# Nanobody design against a LytTR family regulator

The target is a LytTR family transcriptional regulator from Cytophagales, possibly a single domain of it.

Target sequence: MSTASTASSARANAEELQNLRLYQREVGQQSFPVANLVFLQSETNYTWLYWQDGKRMLMPRTLKFYEPKLPKQHFFRLHRNCVVNARYIVAIEREQGGIFVVLTTGERLAISRRRWTAVKQFIHQYKLSMAN

Starting nanobody (numbered sequentially, not by an antibody scheme): QVQLVESGGGLVQAGGSLRLSCAASGRTDSVNGMGWFRQAPGKERESVAAIFFFLGSRHYADSVKGRFTISRDNSKNTVYLQMNSLKPEDTAVYYCAAGERPGYMKVENYDYWGQGTQVTVSS

Predicted structure:
Amino acid sequence: MSTASTASSARANAEELQNLRLYQREVGQQSFPVANLVFLQSETNYTWLYWQDGKRMLMPRTLKFYEPKLPKQHFFRLHRNCVVNARYIVAIEREQGGIFVVLTTGERLAISRRRWTAVKQFIHQYKLSMAN
Amino acid sequence: QVQLVESGGGLVQAGGSLRLSCAASGRTDSVNGMGWFRQAPGKERESVAAIFFFLGSRHYADSVKGRFTISRDNSKNTVYLQMNSLKPEDTAVYYCAAGERPGYMKVENYDYWGQGTQVTVSS
């Protein structure tokens, strides 16, 4: 068993193999690759899950229910109502209305003023981890 | 005004490995992501892998996860596709693509394309 030569590869691929198990009334329980989840957005007591193929799912659980189930190396909170998968961020843009992440799907998500310092720190560390 | 030149294709036996390279030249400072696509005879062009330059994020088609690895040269002008454990189903023309605002895994989100390099995996 060779552990030394595969350790860094295993870390890089860990999130891609992780699944999120979701129950839907008409379909039952299914597993979805976490790597395909682009962002989550709360709506009262419900959470929208936005997927890389452009589909979205409304789940009867709060964002606080889902956030601990997501790998922290890739997912982080932009504000109280939104968690994003950093894998899908292509840019940060500053406008008169605030600071936004731009996603590969075309979505633009606001970053709260209170979260900006934490977002910058996360982005910085994320870039270091991806550089290897 | 970006030119992409692929290399590294060829004939290999199943289980073997190949490494594709894509060298970008021209006005590459506007490129924010690069990817590999492939097209087998009679099939639609499909995404294989992509790397987005802002955060270094890497994405793979389900069919190649764990076998293929996309990487980028420190010079930032070249990306590679390391293809391991090759299967006959991987036989295709492989295209390098680059975009200023690349979308995840979609042909229409890439502005520049190479001419393609043939990969043939024999059983």

Nothing here is measured in a lab: every structure and every outcome is a computed prediction.

## Round 1

In the binder's CDR2, Leu55 changes to Phe and Ser57 to Gly. Leu55 rests against target Ala86, Ile89, Ile123, Tyr126 and Lys127, while Ser57 lies along target Arg87 and hydrogen-bonds to its backbone.

The pair ranks far worse than the starting design, which remains the incumbent. The complex is too uncertain to read contacts from, though glycine has no hydroxyl to offer and may loosen the loop.

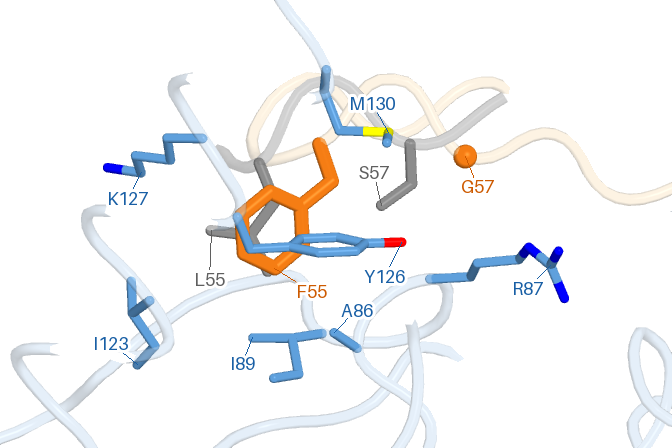
Leu55 to Phe and Ser57 to Gly near target Arg87, Ile89 and Tyr126, with old side chains gray, new ones orange and target residues blue. Only one of the repeated predictions is pictured each time, with dashes for its possible hydrogen bonds; the description keeps to bonds found in a majority of the models.

## Round 2

Val31 changes to Leu and Asn32 to Tyr. Neither CDR1 residue has a stable contact with the target.

Computed binding goes up, and both changes enter the incumbent. Leu31 makes no lasting contact, but Tyr32 reaches target Val90, and binder Gly103 gains a backbone-to-backbone hydrogen bond with target Thr104. Covering a hydrophobic valine with a ring plausibly helps, although Leu31 may contribute indirectly.

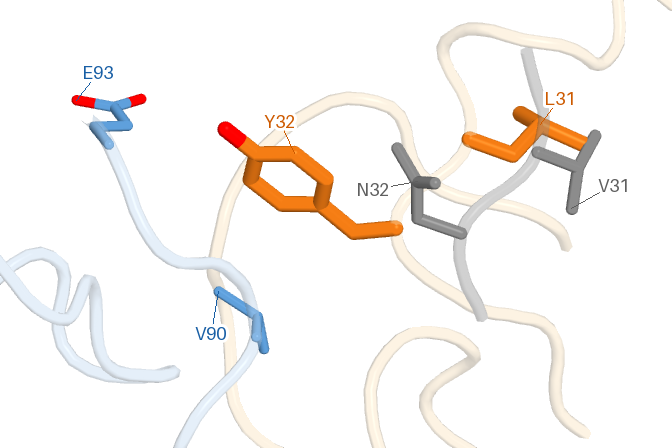
Asn32 to Tyr and Val31 to Leu, with target Val90 and Glu93.

## Round 3

Gly56 and Arg58 in CDR2 each change to Trp. Gly56 grazes target Met130, and the backbone of Arg58 hydrogen-bonds to target Arg87.

The result is predicted to be severely damaging. Trp56 still only brushes Met130, while Trp58 keeps the backbone bond and meets target Ser8, Ser9, Ala12 and Met130. The binder shifts, bringing Tyr32 onto target Ala91 and taking Leu55 off target Ile123. The two bulky rings may add contact at the expense of the original fit.

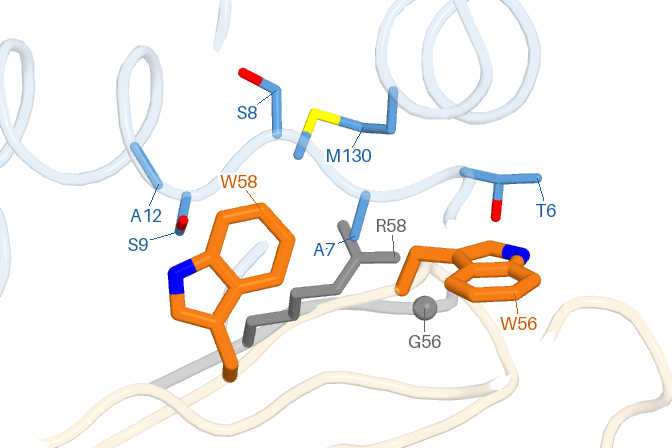
Arg58 to Trp and Gly56 to Trp, with target Ser8, Ser9, Ala12 and Met130.

## Round 4

Leu55 changes to Phe and, in CDR3, Tyr104 to Asn. The leucine fills its largely hydrophobic patch around target Ile89, and the tyrosine lies against target Gln52, Tyr88 and Thr104.

By the model, this variant is much less likely to bind. Phe55 retains all of leucine's partners, whereas Asn104 makes only a backbone bond with target Thr104. Losing the tyrosine's packing is the visible cost, but Phe55 could also be a poorer fit.

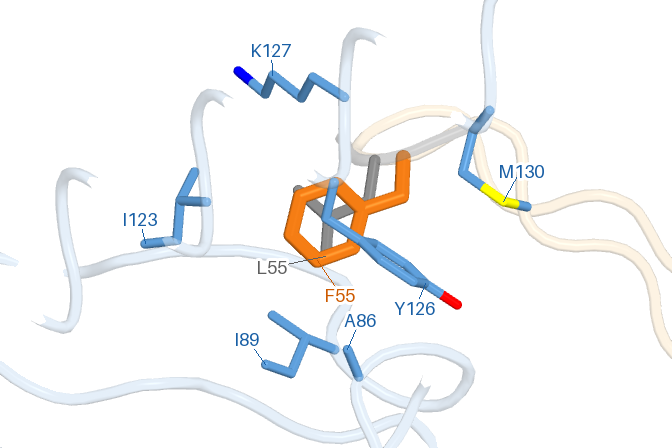
Leu55 to Phe among target Ala86, Ile89, Ile123, Tyr126 and Lys127.

## Round 5

Arg58 changes to Leu and His59 to Gln. Both hydrogen-bond to target Arg87: Arg58 through its own backbone, and His59 to both backbone and side chain. His59 also presses against Arg87 and target Tyr88.

The variant ranks far below the incumbent. Leu58 preserves the backbone bond, but Gln59 keeps only the Tyr88 contact. Glutamine can form hydrogen bonds, so the histidine ring probably supplies a geometry that the flexible amide misses.

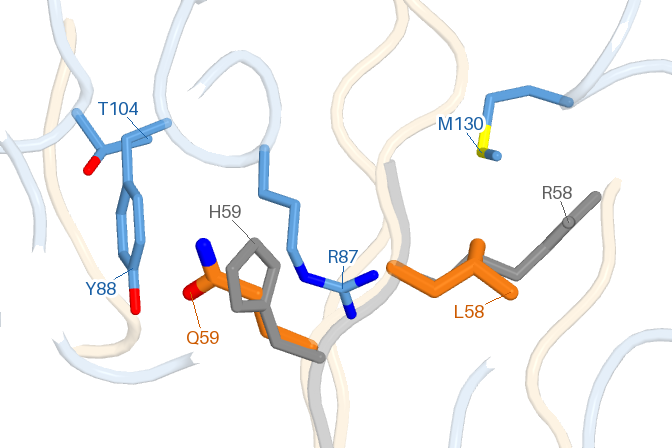
His59 to Gln and Arg58 to Leu, with target Arg87 and Tyr88.

## Round 6

Leu55 changes to Tyr and Ser57 to Ala. Leu55 occupies the patch between target Ile89 and the Ile123 helix, and Ser57 bonds to the backbone of target Arg87.

The combination is computed to be strongly unfavorable. Tyr55 loses Ile89, and Ala57 hardly reaches Arg87. Either a polar ring in a greasy site or the missing serine hydroxyl could be responsible.

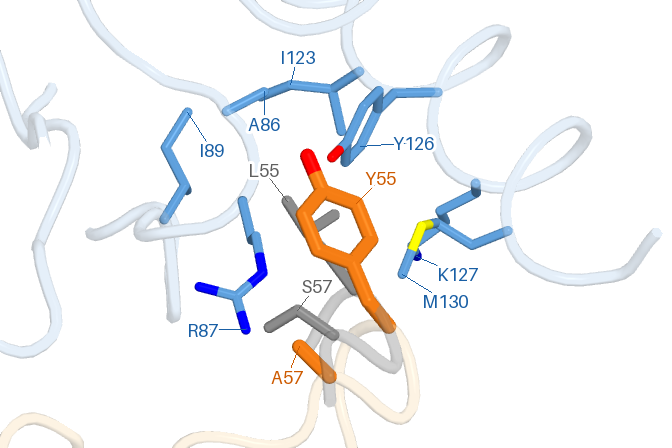
Leu55 to Tyr and Ser57 to Ala, with target Arg87, Ile89 and Tyr126.

## Round 7

Leu55 changes to Phe and Tyr104 to Arg. Leu55 sits among target Ile89, Ile123 and their neighbors, while Tyr104 covers target Gln52, Tyr88 and Thr104.

Computed binding goes down sharply. Phe55 keeps leucine's contacts. Arg104 hydrogen-bonds to the backbones of target Thr104 and Thr105 and leans on the latter, but leaves Gln52 and Tyr88. Polar bonds may be a poor substitute for ring packing, although Phe55 clouds this comparison, as in round 4.

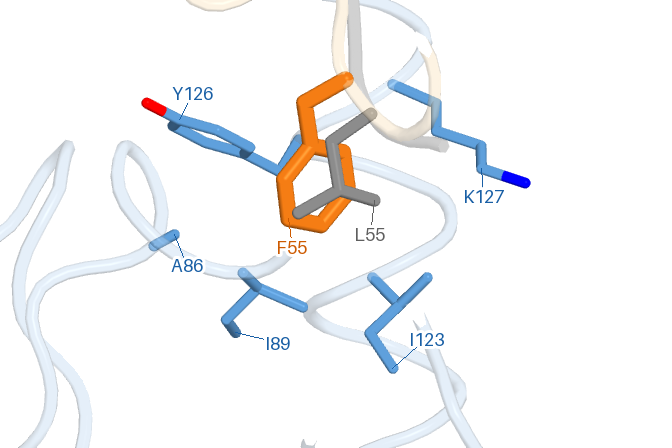
Leu55 to Phe, with target Ala86, Ile89, Ile123, Tyr126 and Lys127.

## Round 8

Val107 changes to Pro and Asn109 to Asp. Both are CDR3 residues without a persistent target contact.

The pair is predicted to be advantageous and is carried forward. Neither new residue engages the target, so contacts do not explain the gain. Proline might stiffen the loop, or the added negative charge might suit a basic target.

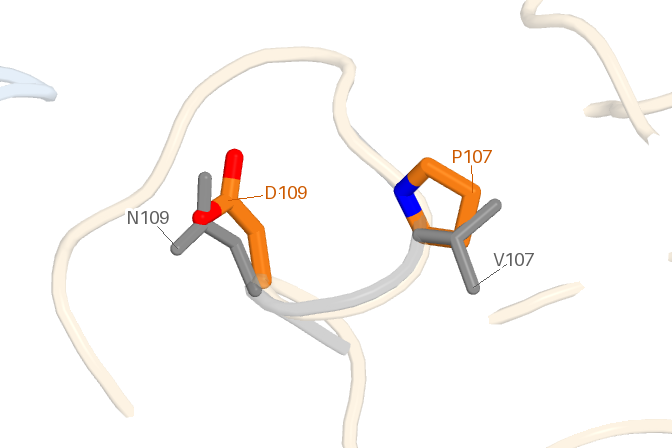
Val107 to Pro and Asn109 to Asp, with no target residue near enough to show.

## Round 9

His59 changes to Ser and, in CDR3, Pro102 to Gln. His59 holds target Arg87 and Tyr88, and Pro102 nestles against target Val90, Val102 and Gly106.

The design ranks much worse. Ser59 has no stable contact, and Gln102 touches target Ala91 instead. Binder Arg58 also loses its bond to Arg87, and Tyr104 leaves target Thr104. Serine is probably too short, and glutamine may be too polar and flexible for the valine surface.

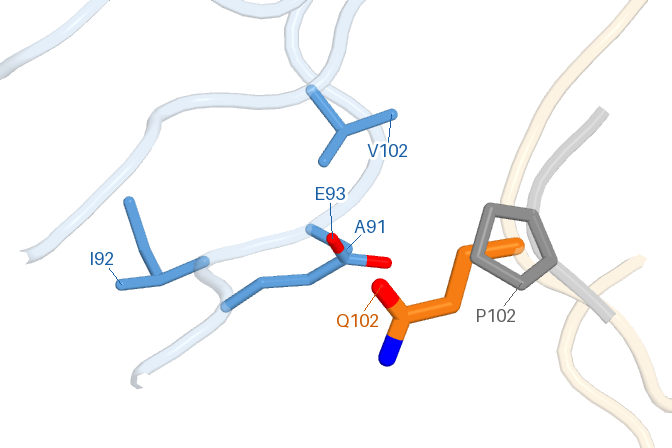
Pro102 to Gln, with the old binder overlaid on the new pose, near target Ala91 and Val102.

## Round 10

Ser57 changes to Ala and Arg58 to Gln. Both hydrogen-bond to target Arg87, and in the current incumbent Arg58 also bonds to the backbone of target Met130.

The model makes binding far less likely. The binder moves, leaving Ala57 against target Tyr88 and Gln58 only skimming Arg87 and target Thr104. His59 loses both bonds to Arg87 and Leu55 leaves target Ala86, despite new contacts from Tyr32 and Phe54. This suggests that the CDR2 hydrogen bonds support one another.

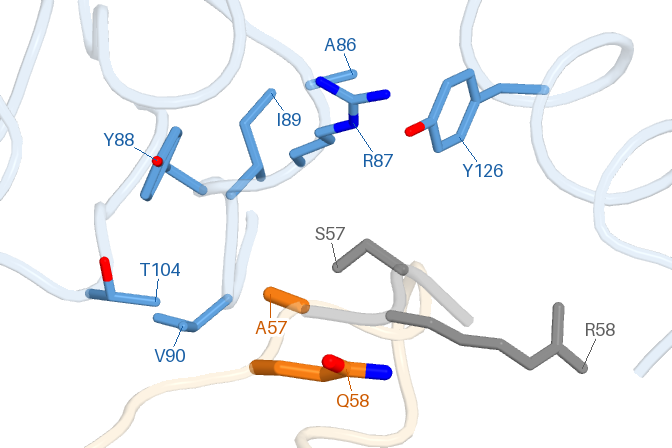
Ser57 to Ala and Arg58 to Gln, with target Arg87, Tyr88 and Thr104.

## Round 11

Tyr32 changes to Phe and His59 to Asn. Tyr32 covers target Val90, and His59 makes its bonds and packing at target Arg87 and Tyr88.

The changes are predicted to be very damaging. Phe32 stays on Val90, but Asn59 keeps only the bond to the Arg87 backbone, and Arg58 loses its bond to that residue. The weakened hold on Arg87 is the likelier cause, in line with the other His59 replacements.

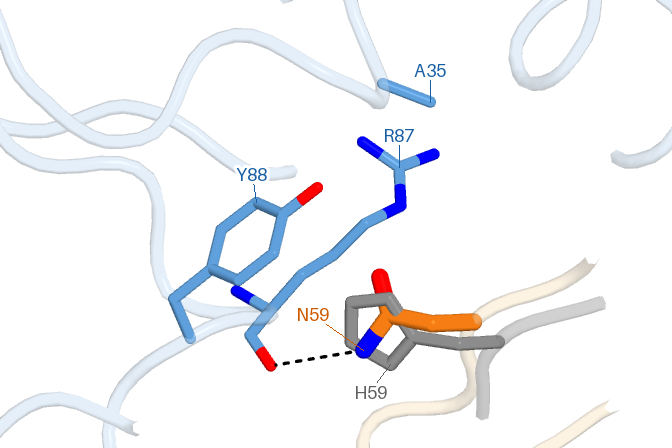
His59 to Asn, with target Arg87 and Tyr88.

## Round 12

Leu55 changes to Ile and, in CDR3, Gly99 to Ile. Leu55 spans target Ala86, Ile89, Ile123, Tyr126 and Lys127, whereas Gly99 has no regular target partner.

This design ranks better and becomes the incumbent. Ile55 touches just Ile89 and Tyr126, but neighboring Phe54 now reaches Ile123. The branched side chain may let the two residues share the patch more snugly. Ile99 makes no steady contact, yet could help by restraining CDR3.

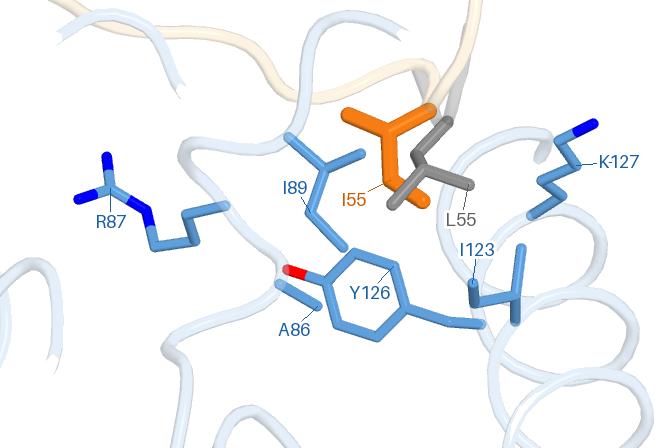
Leu55 to Ile, with target Ile89, Ile123 and Tyr126.

## Round 13

Gly56 changes to Thr and Ser57 to Arg. Gly56 lies at the edge of target Met130, and Ser57 rests on and bonds to target Arg87.

Computed binding falls steeply. Thr56 scarcely meets Met130, while Arg57 keeps the bond and adds target Tyr88. Ile55 gains target Lys127 and Met130, but Phe52 leaves target Val90 and Thr104, and His59 loses its bond to the Arg87 backbone. Larger residues may distort this turn, and arginine also puts like charges side by side.

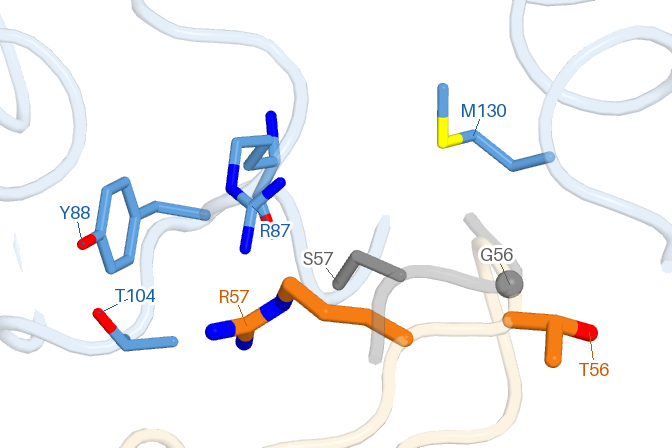
Ser57 to Arg and Gly56 to Thr, with target Arg87, Tyr88 and Met130.

## Round 14

Phe54 changes to His and Arg58 to Gln. Phe54 lies across target Ile89, Val90, Ala91, Ile92, Ile123 and Lys127, and the Arg58 backbone bonds to target Arg87.

The pair is computed to be unfavorable. His54 retains only Ala91, and Gln58 bonds to the backbone of target Met130 instead of Arg87. Tyr32 picks up Ala91 and Ile55 picks up Ile123, but a smaller, polar ring probably serves this hydrophobic surface poorly.

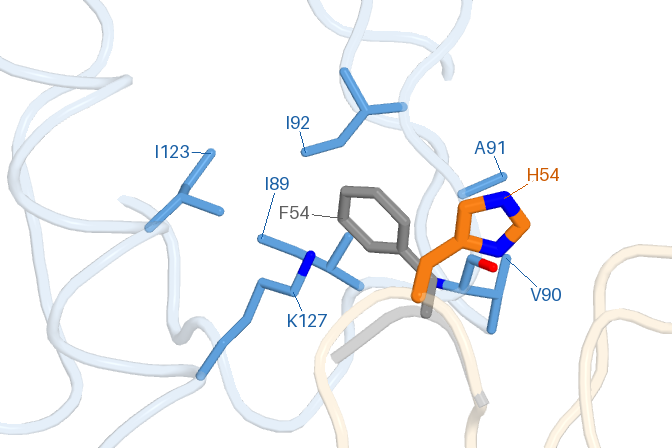
Phe54 to His, with target Ile89, Val90, Ala91, Ile92 and Ile123.

## Round 15

In CDR2, Phe52 changes to Tyr and Arg58 to Asp. Phe52 sits on target Val90 and Thr104, and Arg58 makes its backbone bond to target Arg87.

The changes are predicted to be tolerated, ranking about level with the incumbent, which stays. Both positions keep their contacts, although binder Pro102 slips off target Val102. Tyrosine preserves the ring, and a backbone bond needs no particular side chain, which may explain why even a charge reversal passes.

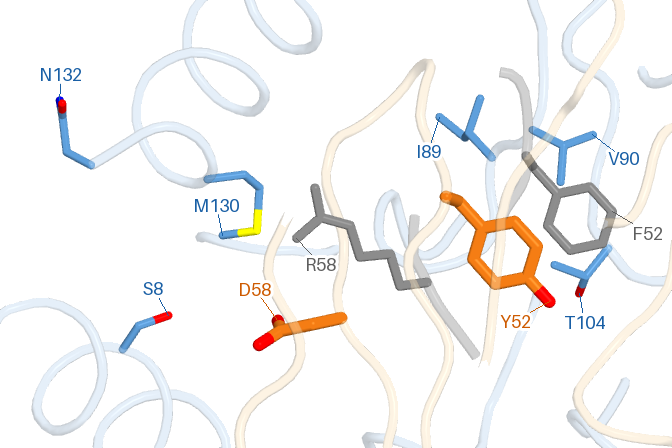
Phe52 to Tyr and Arg58 to Asp, with target Val90, Thr104 and Met130.

## Round 16

Tyr32 changes to Phe and Gly103 to Ile. Tyr32 touches target Val90, and Gly103 in CDR3 pairs its backbone with that of target Thr104.

The variant is much less likely to bind, by the model. Phe32 moves to target Ala91, and Ile103 trades the hydrogen bond for contact with target Gly106. Binder Met105 reaches Thr104, but Tyr104 loses target Gln52 and Tyr88. A side chain at 103 may block the close backbone approach, though Phe32 could share the cost.

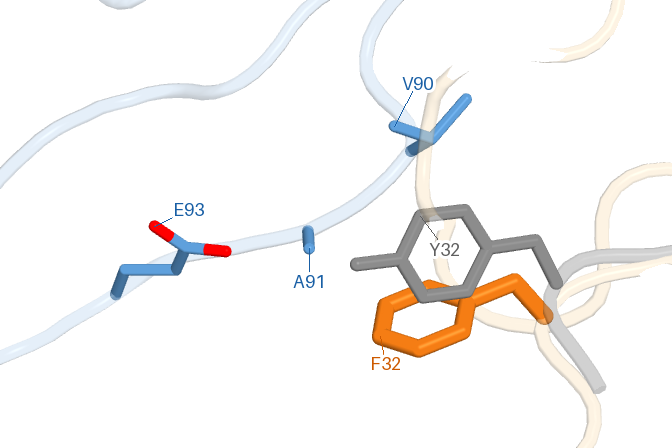
Tyr32 to Phe, with target Val90, Ala91 and Glu93.

## Round 17

Gly103 changes to Ala and Tyr104 to Asn. The glycine bonds to the backbone of target Thr104, and the tyrosine rests on target Gln52, Tyr88 and Thr104.

Together they rank far worse. Both new residues merely graze target Thr104, Thr105 and Gly106, while Pro102 gains target Val90. With the backbone bond and ring packing both gone, this part of CDR3 appears to lose its hold.

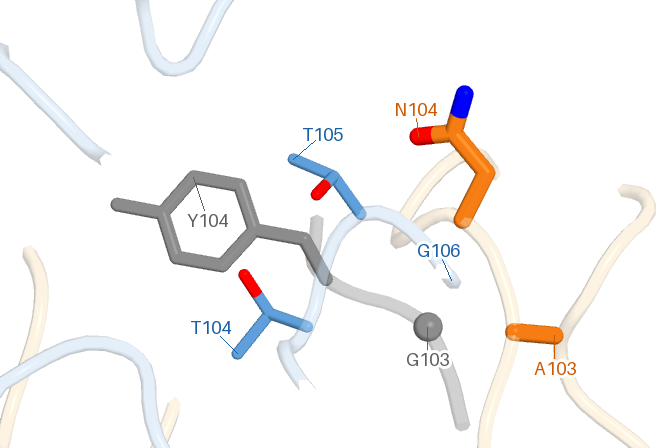
Tyr104 to Asn and Gly103 to Ala, with the old binder overlaid on the new pose, beside target Thr104, Thr105 and Gly106.

## Round 18

Phe54 changes to Met and Ile55 to Phe. Phe54 covers target Ile89 through Ile92 plus Ile123 and Lys127, while Ile55 touches target Ile89 and Tyr126.

Computed binding goes down. Met54 keeps only Val90, Ala91 and Ile92, Phe55 spreads over the patch that Leu55 once held, and Tyr32 adds Ala91. The site remains covered, so the loss may reflect shape, with the ring fitting better at 54 than at 55.

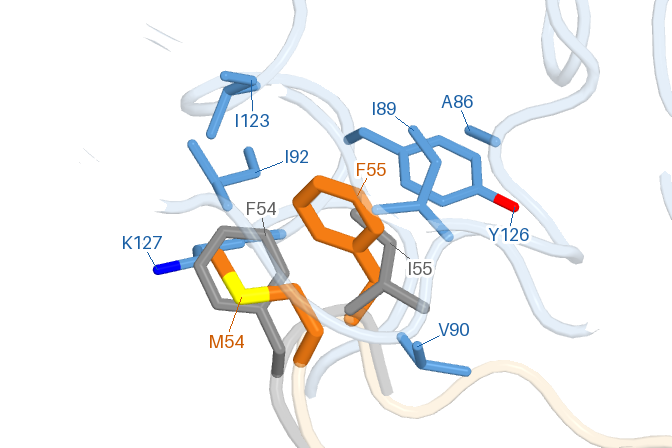
Ile55 to Phe and Phe54 to Met, with target Ile89, Val90, Ile92, Ile123 and Tyr126.

## Best design and what the target favors

The best design is the incumbent from round 12, which ranks far above the start and has a confidently predicted interface. It carries Val31 to Leu, Asn32 to Tyr, Leu55 to Ile, Gly99 to Ile, Val107 to Pro and Asn109 to Asp.

Final sequence: QVQLVESGGGLVQAGGSLRLSCAASGRTDSLYGMGWFRQAPGKERESVAAIFFFIGSRHYADSVKGRFTISRDNSKNTVYLQMNSLKPEDTAVYYCAAIERPGYMKPEDYDYWGQGTQVTVSS

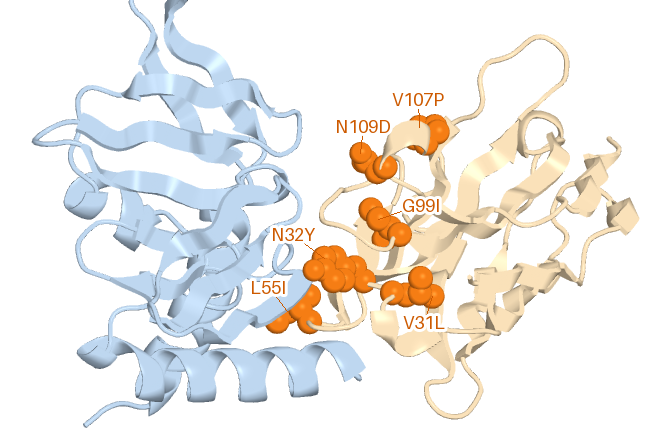
The whole final complex, with the target pale blue, the binder pale orange and side chains that differ from the start as orange spheres.

Because changes come in pairs, single-position preferences are inferences. The predictions favor hydrophobic cover of target Ile89 through Ile92 and the helix bearing Ile123 and Tyr126, supplied by binder Phe54 and an aliphatic residue at 55, with Ile in the best design. Around target Val90, they favor Tyr32 and an aromatic ring at 52, either Phe or Tyr.

At target Arg87 and Tyr88, the predictions favor the hydrogen bonds of Ser57, His59 and the backbone of residue 58, whose side chain can be Arg or Asp. In CDR3, they favor Pro102 against target Val102, Gly103 bonding to target Thr104, and Tyr104 against target Gln52 and Tyr88. Changes away from the contact surface are also worth trying.

The predictions argue against rings at 55, side chains at Gly56 or Gly103, and replacing Phe54, Ser57, His59 or Tyr104. New contacts do not make up for disturbing the bonds to target Arg87 in any variant tried.